# Side-chain variants of a minibinder against a chicken Myb-like domain

The binder covered a largely helical surface on the Myb-like domain of Myb/SANT-like DNA-binding domain-containing protein 2 from Gallus gallus. This surface mixed aliphatic side chains and a tryptophan with asparagines and arginines.

Target sequence: SWTPAETNALIAVWGNERLVEARYQQLEGAGTVFGSKAPGPAMYERVSRALAELGYERTPSQCRERIKTLR

Starting minibinder, 80 residues: SNLPSKKELKERARLINAAMWISFRILELLEDINDAEFINTFIELFRLAKARPTDVEKSKRELKKIIKRLEKILKRIKAQ

The predicted pose of the binder on its target:
């Protein structure tokens, strides 16, 4: 199960990735792309990696399902 | 002291938890993540959540200010 600390970390990295994804889509509409990360299915892969850097081992699927349950 | 107690760290963790849940609700309501006040507040929260504080009481005061700001943002967005 997800501890409160893990859940807080998930919300933090998920929120950050949504901000990055929103910026990427805005720049894509302008015809230029600045940034290191592609949007779409890779978002939860980046979330999973960011959690791993913080010491939490959660797969992209686990991250996606947890966010669904928090909603 | 130089080393925070387990109680002080637990209190700080509760503030982080509260701030994160308010942020989550704001993120659910924002279809277009284009609110500068929220973006700036969330970035500061993210920084504090990742940091290992050297002054836990100062960190707690910063988190309480962030919570107040997030609550105001949430009320503003709900009123729209």
């Amino acid at each position: 199960s997800w501890t409160p600390a893990e859940t807080n970390a998930l919300i933090a990295v998920w929120g950050n990735e949504r901000l990055v994804e929103a910026r990427y889509q805005q720049l894509e509409g302008a015809g230029t792309v600045f940034g290191s990360k592609a949007p779409g299915p890779a978002m939860y892969e980046r979330v999973s990696r960011a959690l791993a850097e913080l010491g939490y081992e959660r797969t992209p699927s686990q991250c996606r399902e947890r966010i669904k349950t928090l909603r | 002291s130089n080393l925070p107690s387990k109680k002080e760290l637990k209190e700080r963790a509760r503030l982080i938890n509260a701030a994160m849940w308010i942020s989550f609700r704001i993120l659910e309501l924002l279809e277009d993540i284009n609110d500068a006040e929220f973006i700036n507040t969330f970035i500061e929260l993210f920084r504090l959540a990742k940091a290992r504080p050297t002054d836990v009481e100062k960190s707690k005061r910063e988190l309480k200010k962030i919570i107040k700001r997030l609550e105001k943002i949430l009320k503003r967005i709900k009123a729209q």

All structures and effects on binding came from computation, and none was measured in an experiment.

At the start, binder helix 1 lay against target N8, I11, A12, W14, R18, I67, L70 and R71. The following loop reached target R18 and L19, and helix 2 covered target A12, V13, G15 and L19. Each variant carried one or two swaps in the binder and was compared with the reference, the best design up to that point.

## Helix 2 and the surface around target L19

The predicted effect of I39L was strongly negative. Binder I39 had rested against target L19, and with leucine the binder could no longer be placed reliably. The two side chains are equal in size but branch differently, so shape probably mattered here beyond hydrophobicity.

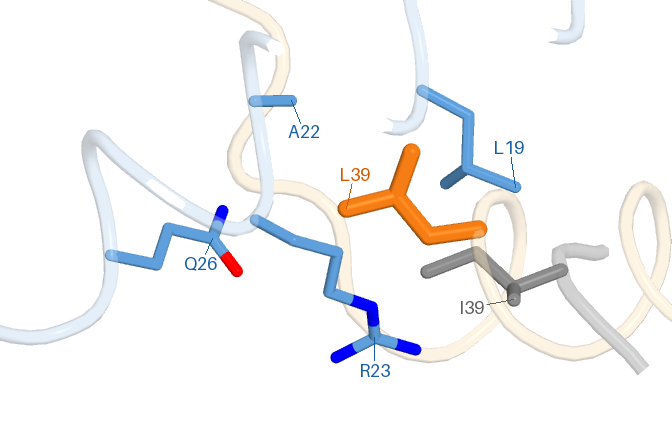
Binder swap I39L, with the old side chain in gray, the new one in orange and target L19, A22, R23 and Q26 in blue. The close-ups each come from a single predicted structure, whose polar contacts are dashed; some don't hold up in repeat predictions, and the text doesn't count them.

F46Q was expected to enhance affinity, and this variant became the reference. The phenylalanine had lain against target A12 and V13. Glutamine kept the A12 contact and added a hydrogen bond to target N16, suggesting that an amide suited this partly polar patch. Elsewhere, binder L27 gained contact with target G15, while binder N17 loosened from target N8.

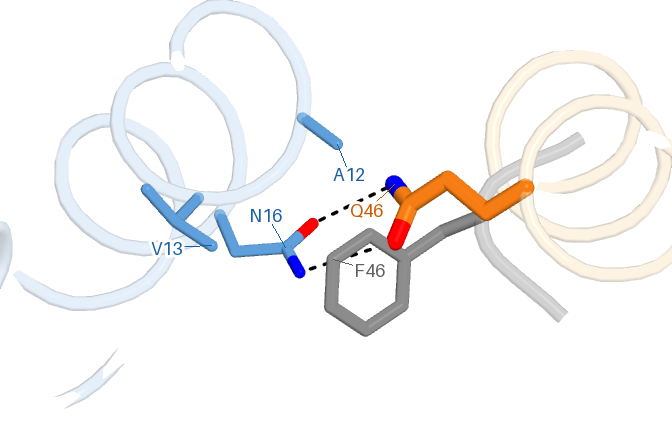
F46Q beside target A12, V13 and N16.

F42A+I43F left predicted affinity about the same and was not kept. Binder F42 had covered target A12 and G15, whereas alanine only grazed target L19. Binder I43 had lacked a steady partner, but phenylalanine reached target L19, V20 and R23. The binder shifted, and its I33 and I39 lost target L19, so gains and losses may have cancelled.

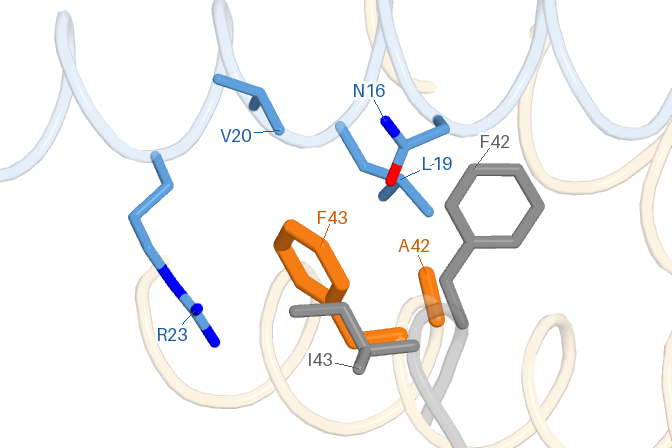
F42A+I43F near target N16, L19, V20 and R23, with the old binder overlaid on the new pose.

For A36E, the predicted effect was neutral, and the reference stood. Neither side chain at this helix 2 position engaged the target steadily, which probably explained the tolerance. Changes elsewhere, including loss of the salt bridge between binder E28 and target R71, had no evident net effect.

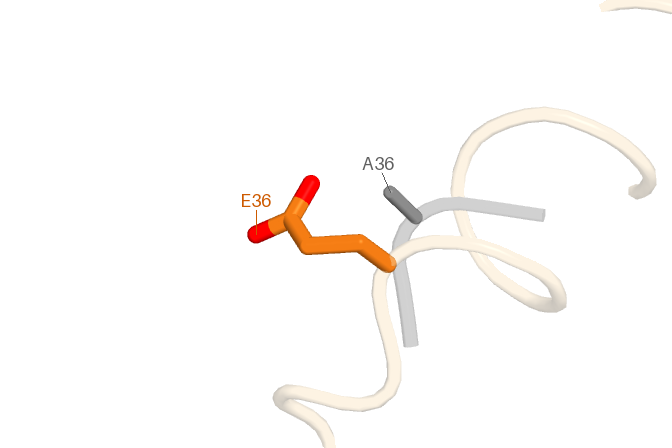
A36E, with no target residue near enough to be drawn.

## The contacts with target N8 and N16

K7E+N17K was expected to make little difference to affinity and was set aside. Both swaps altered charge on helix 1, but binder position 7 had no steady target contact before or after, and position 17 only brushed target N8 with either side chain.

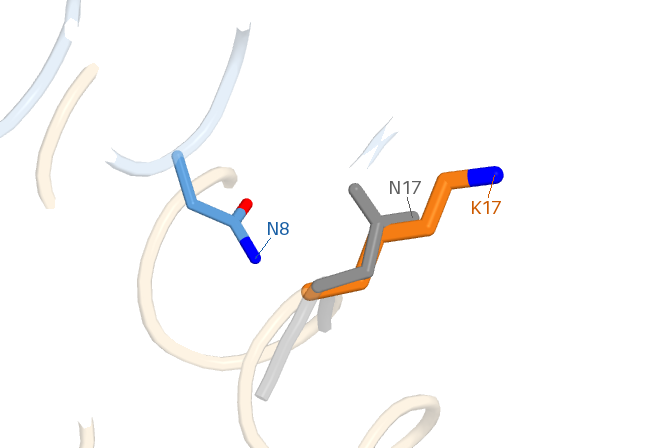
N17K beside target N8.

I16A+Q46L was expected to reduce affinity sharply. Binder I16 had made only light contact with target N8, while binder Q46 had touched target A12 and hydrogen-bonded to target N16. The variant had no dependable binding mode. Leucine's inability to form that bond was a plausible cause, but the two swaps were not tested separately.

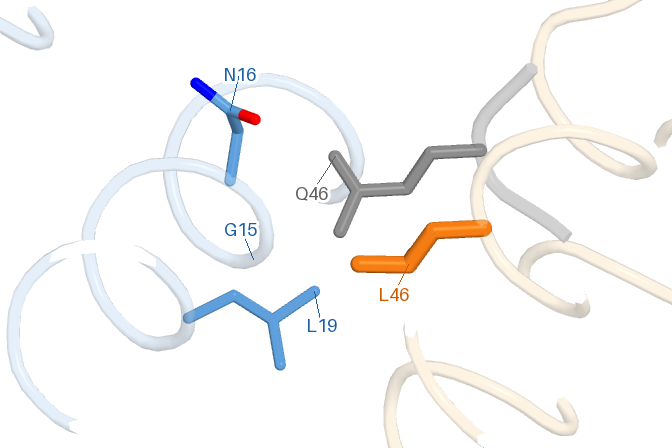
Q46L near target G15, N16 and L19, with the old binder overlaid on the new pose.

N17E had a large negative predicted effect. Binder N17 had merely grazed target N8, yet with glutamate no convincing complex emerged. So slight a contact did not explain the result.

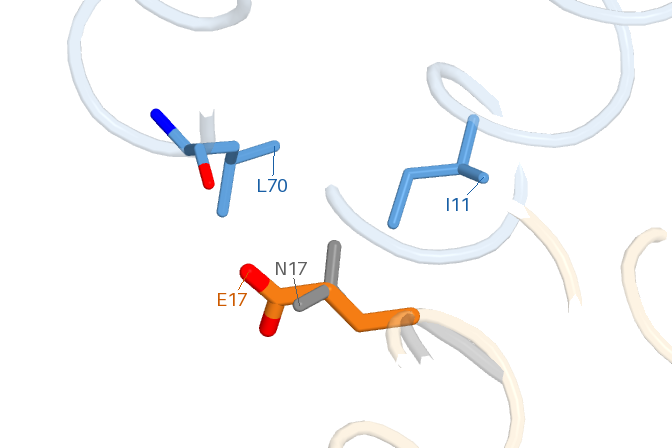
N17E with target I11 and L70, the old binder overlaid on the new pose.

## The patch around target W14 and neighbouring L19

Predicted affinity was essentially unchanged by F24L+E28S, which was not carried forward. On helix 1, binder F24 had contacted target I11, W14, I67, L70 and R71, and leucine retained I11, W14 and L70. Serine replaced the salt bridge from binder E28 to target R71 with a hydrogen bond, and binder N17 gained one to target N8. The smaller pair apparently preserved enough of the interface.

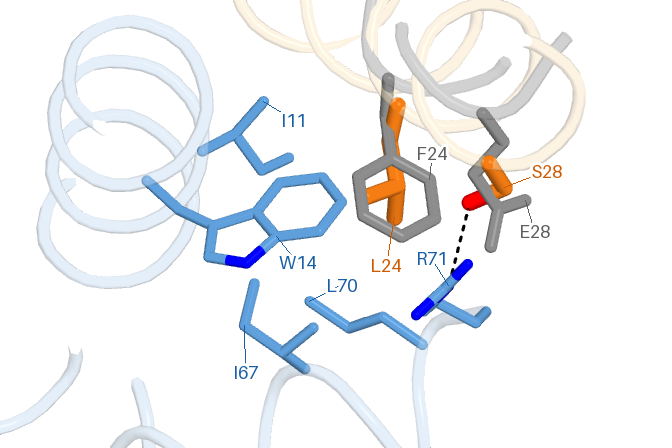
F24L+E28S among target I11, W14, I67, L70 and R71.

With L27N, the predicted effect was strongly negative. Binder L27, on helix 1, had nestled against target W14 and G15, and the variant could not be positioned with confidence. A short polar amide was probably a poor substitute for leucine against the tryptophan ring.

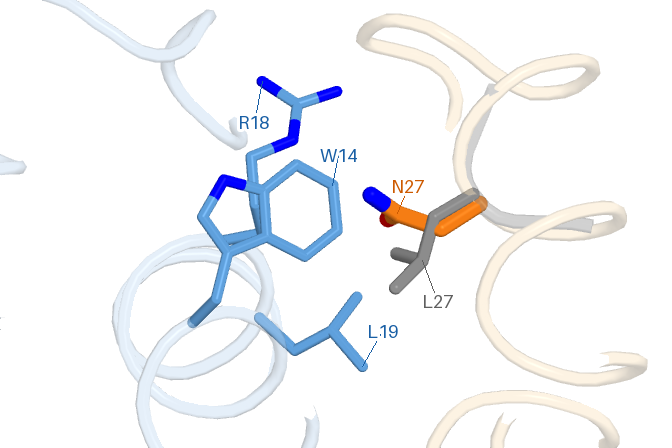
L27N near target W14, R18 and L19, with the old binder overlaid on the new pose.

E28V+I43F had a positive predicted effect, and both swaps joined F46Q in the reference. Valine gave up the salt bridge to target R71 and lightly touched target W14 and R71. Phenylalanine brought the previously unengaged binder position 43 just within reach of target N16 and L19. Binder F42 also gained target L19, and binder N17 hydrogen-bonded to target N8. Added nonpolar coverage may have helped, although this comparison could not credit either swap alone.

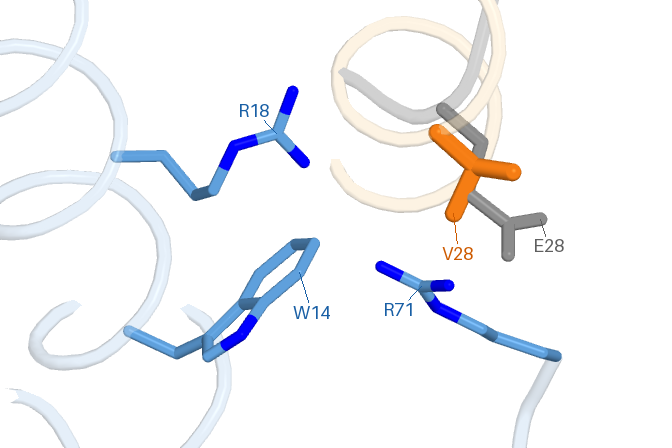
E28V beside target W14, R18 and R71.

F42A, now made alone, was expected to enhance affinity and was carried forward. Alanine lost the ring's contacts with target A12 and G15 but kept target L19. Meanwhile, binder M20 gained target A12 and binder W21 gained target T7, so removing bulk from helix 2 may have let helix 1 settle differently. This design differed from the neutral F42A+I43F variant only by E28V, which suggested that valine contributed in this combination.

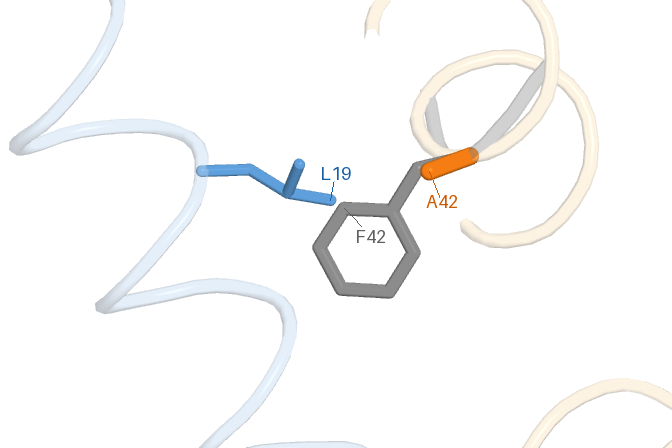
F42A beside target L19, with the old binder overlaid on the new pose.

## Helix 1 from target N8 to R71

On the updated reference, N17E was expected to reduce affinity. Glutamate kept the asparagine's contact with target N8 and added a hydrogen bond to it, but binder M20, F24 and F43 lost target I11, R71 and V20, respectively. Glutamate was unfavourable in both backgrounds, whereas lysine had been tolerated alongside K7E, so negative charge here may have been the difficulty.

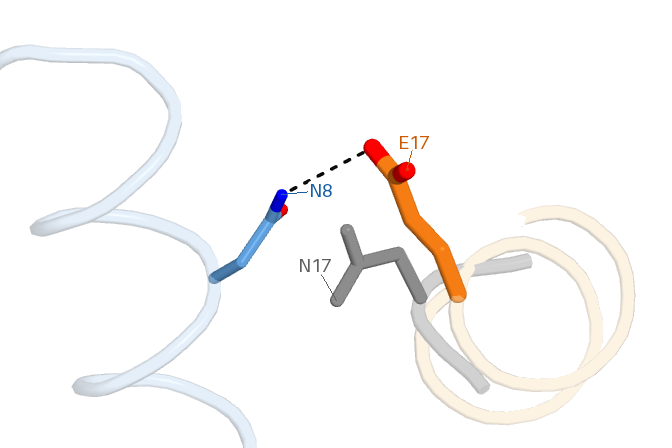
N17E beside target N8.

The predicted effect of W21E was negative and large. Binder W21 had spread across target T7, I11 and L70 and hydrogen-bonded to target N8. Glutamate held no steady contact, and neighbouring binder M20 lost target I11 and A12. A smaller, charged side chain presumably could not replace the broad indole on this mostly nonpolar surface.

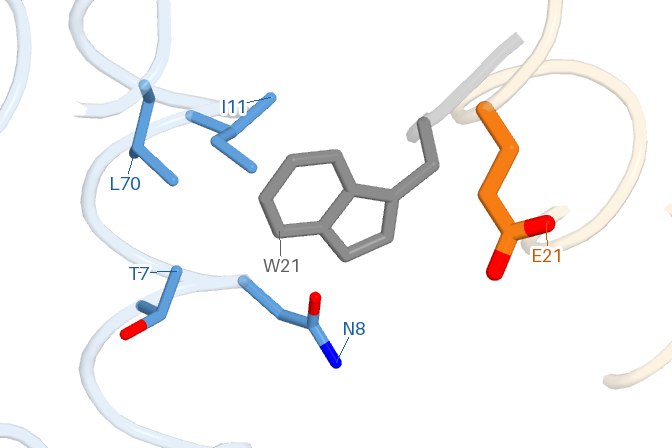
W21E with target T7, N8, I11 and L70.

F24Y was expected to reduce affinity greatly. Binder F24 had sat among target I11, W14, L70 and R71. Tyrosine instead met target I11, A12 and G15, the binder shifted, and its M20 lost target I11 and A12. Since leucine had been tolerated alongside E28S, the likely problem was fitting an added polar hydroxyl into a hydrophobic site.

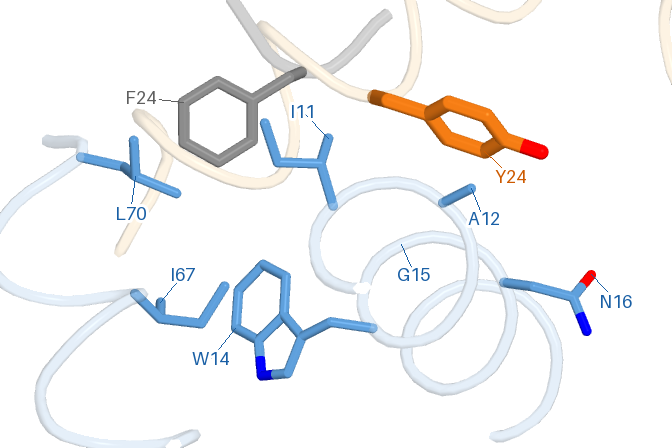
F24Y among target residues including I11, A12, W14, G15 and L70.

V28T produced no appreciable change in predicted affinity and was not adopted. Valine and threonine have similar branched shapes, and both lay against target R71, so this position appeared able to accommodate a hydroxyl.

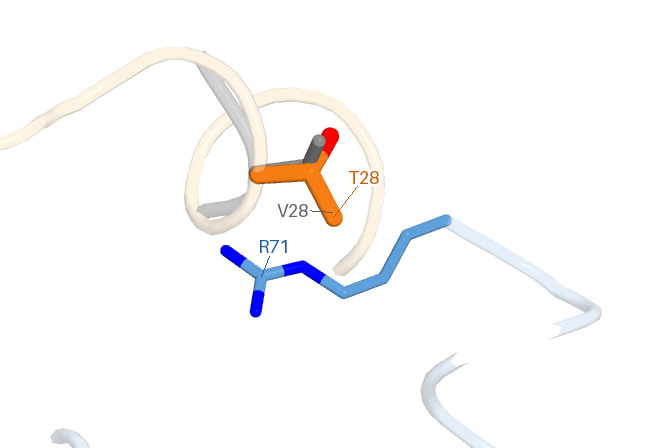
V28T beside target R71.

## The complete interface

The best design overall carried E28V+F42A+I43F+Q46 in place of the starting residues at those positions, and its predicted affinity was far better than that of the start.

Final sequence: SNLPSKKELKERARLINAAMWISFRILVLLEDINDAEFINTAFELQRLAKARPTDVEKSKRELKKIIKRLEKILKRIKAQ

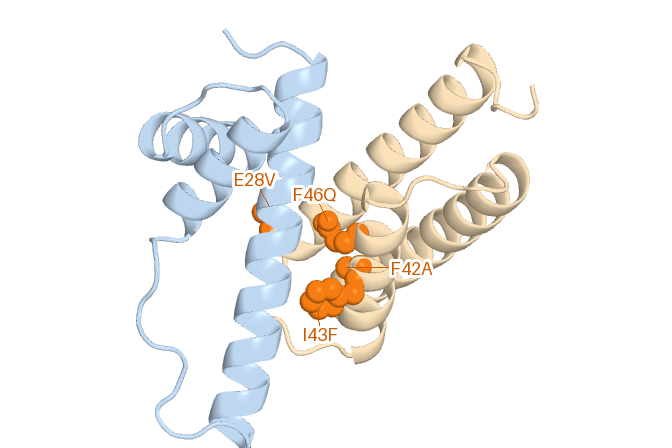
The final complex, with the target in pale blue, the binder in pale orange and side chains that differ from the start as orange spheres.

The predictions favoured a hydrophobic face on binder helix 1: M20 against target I11 and A12, a broad aromatic W21 across target T7, I11 and L70, and nonpolar F24 and L27 against target W14. Binder position 28 suited a compact valine or threonine and needed no salt bridge to target R71. In the loop, binder I33 covered target R18 and A22.

On helix 2, the favoured arrangement paired a small A42 with an aromatic F43 over target L19, V20 and R23, in the presence of binder V28. Polar side chains completed the site, with binder Q46 now hydrogen-bonded to the backbone of target A12 and binder K50 to target N16. The predictions argued against glutamate at binder positions 17 and 21, tyrosine at 24, asparagine at 27, leucine in place of I39, and the pair I16A+Q46L.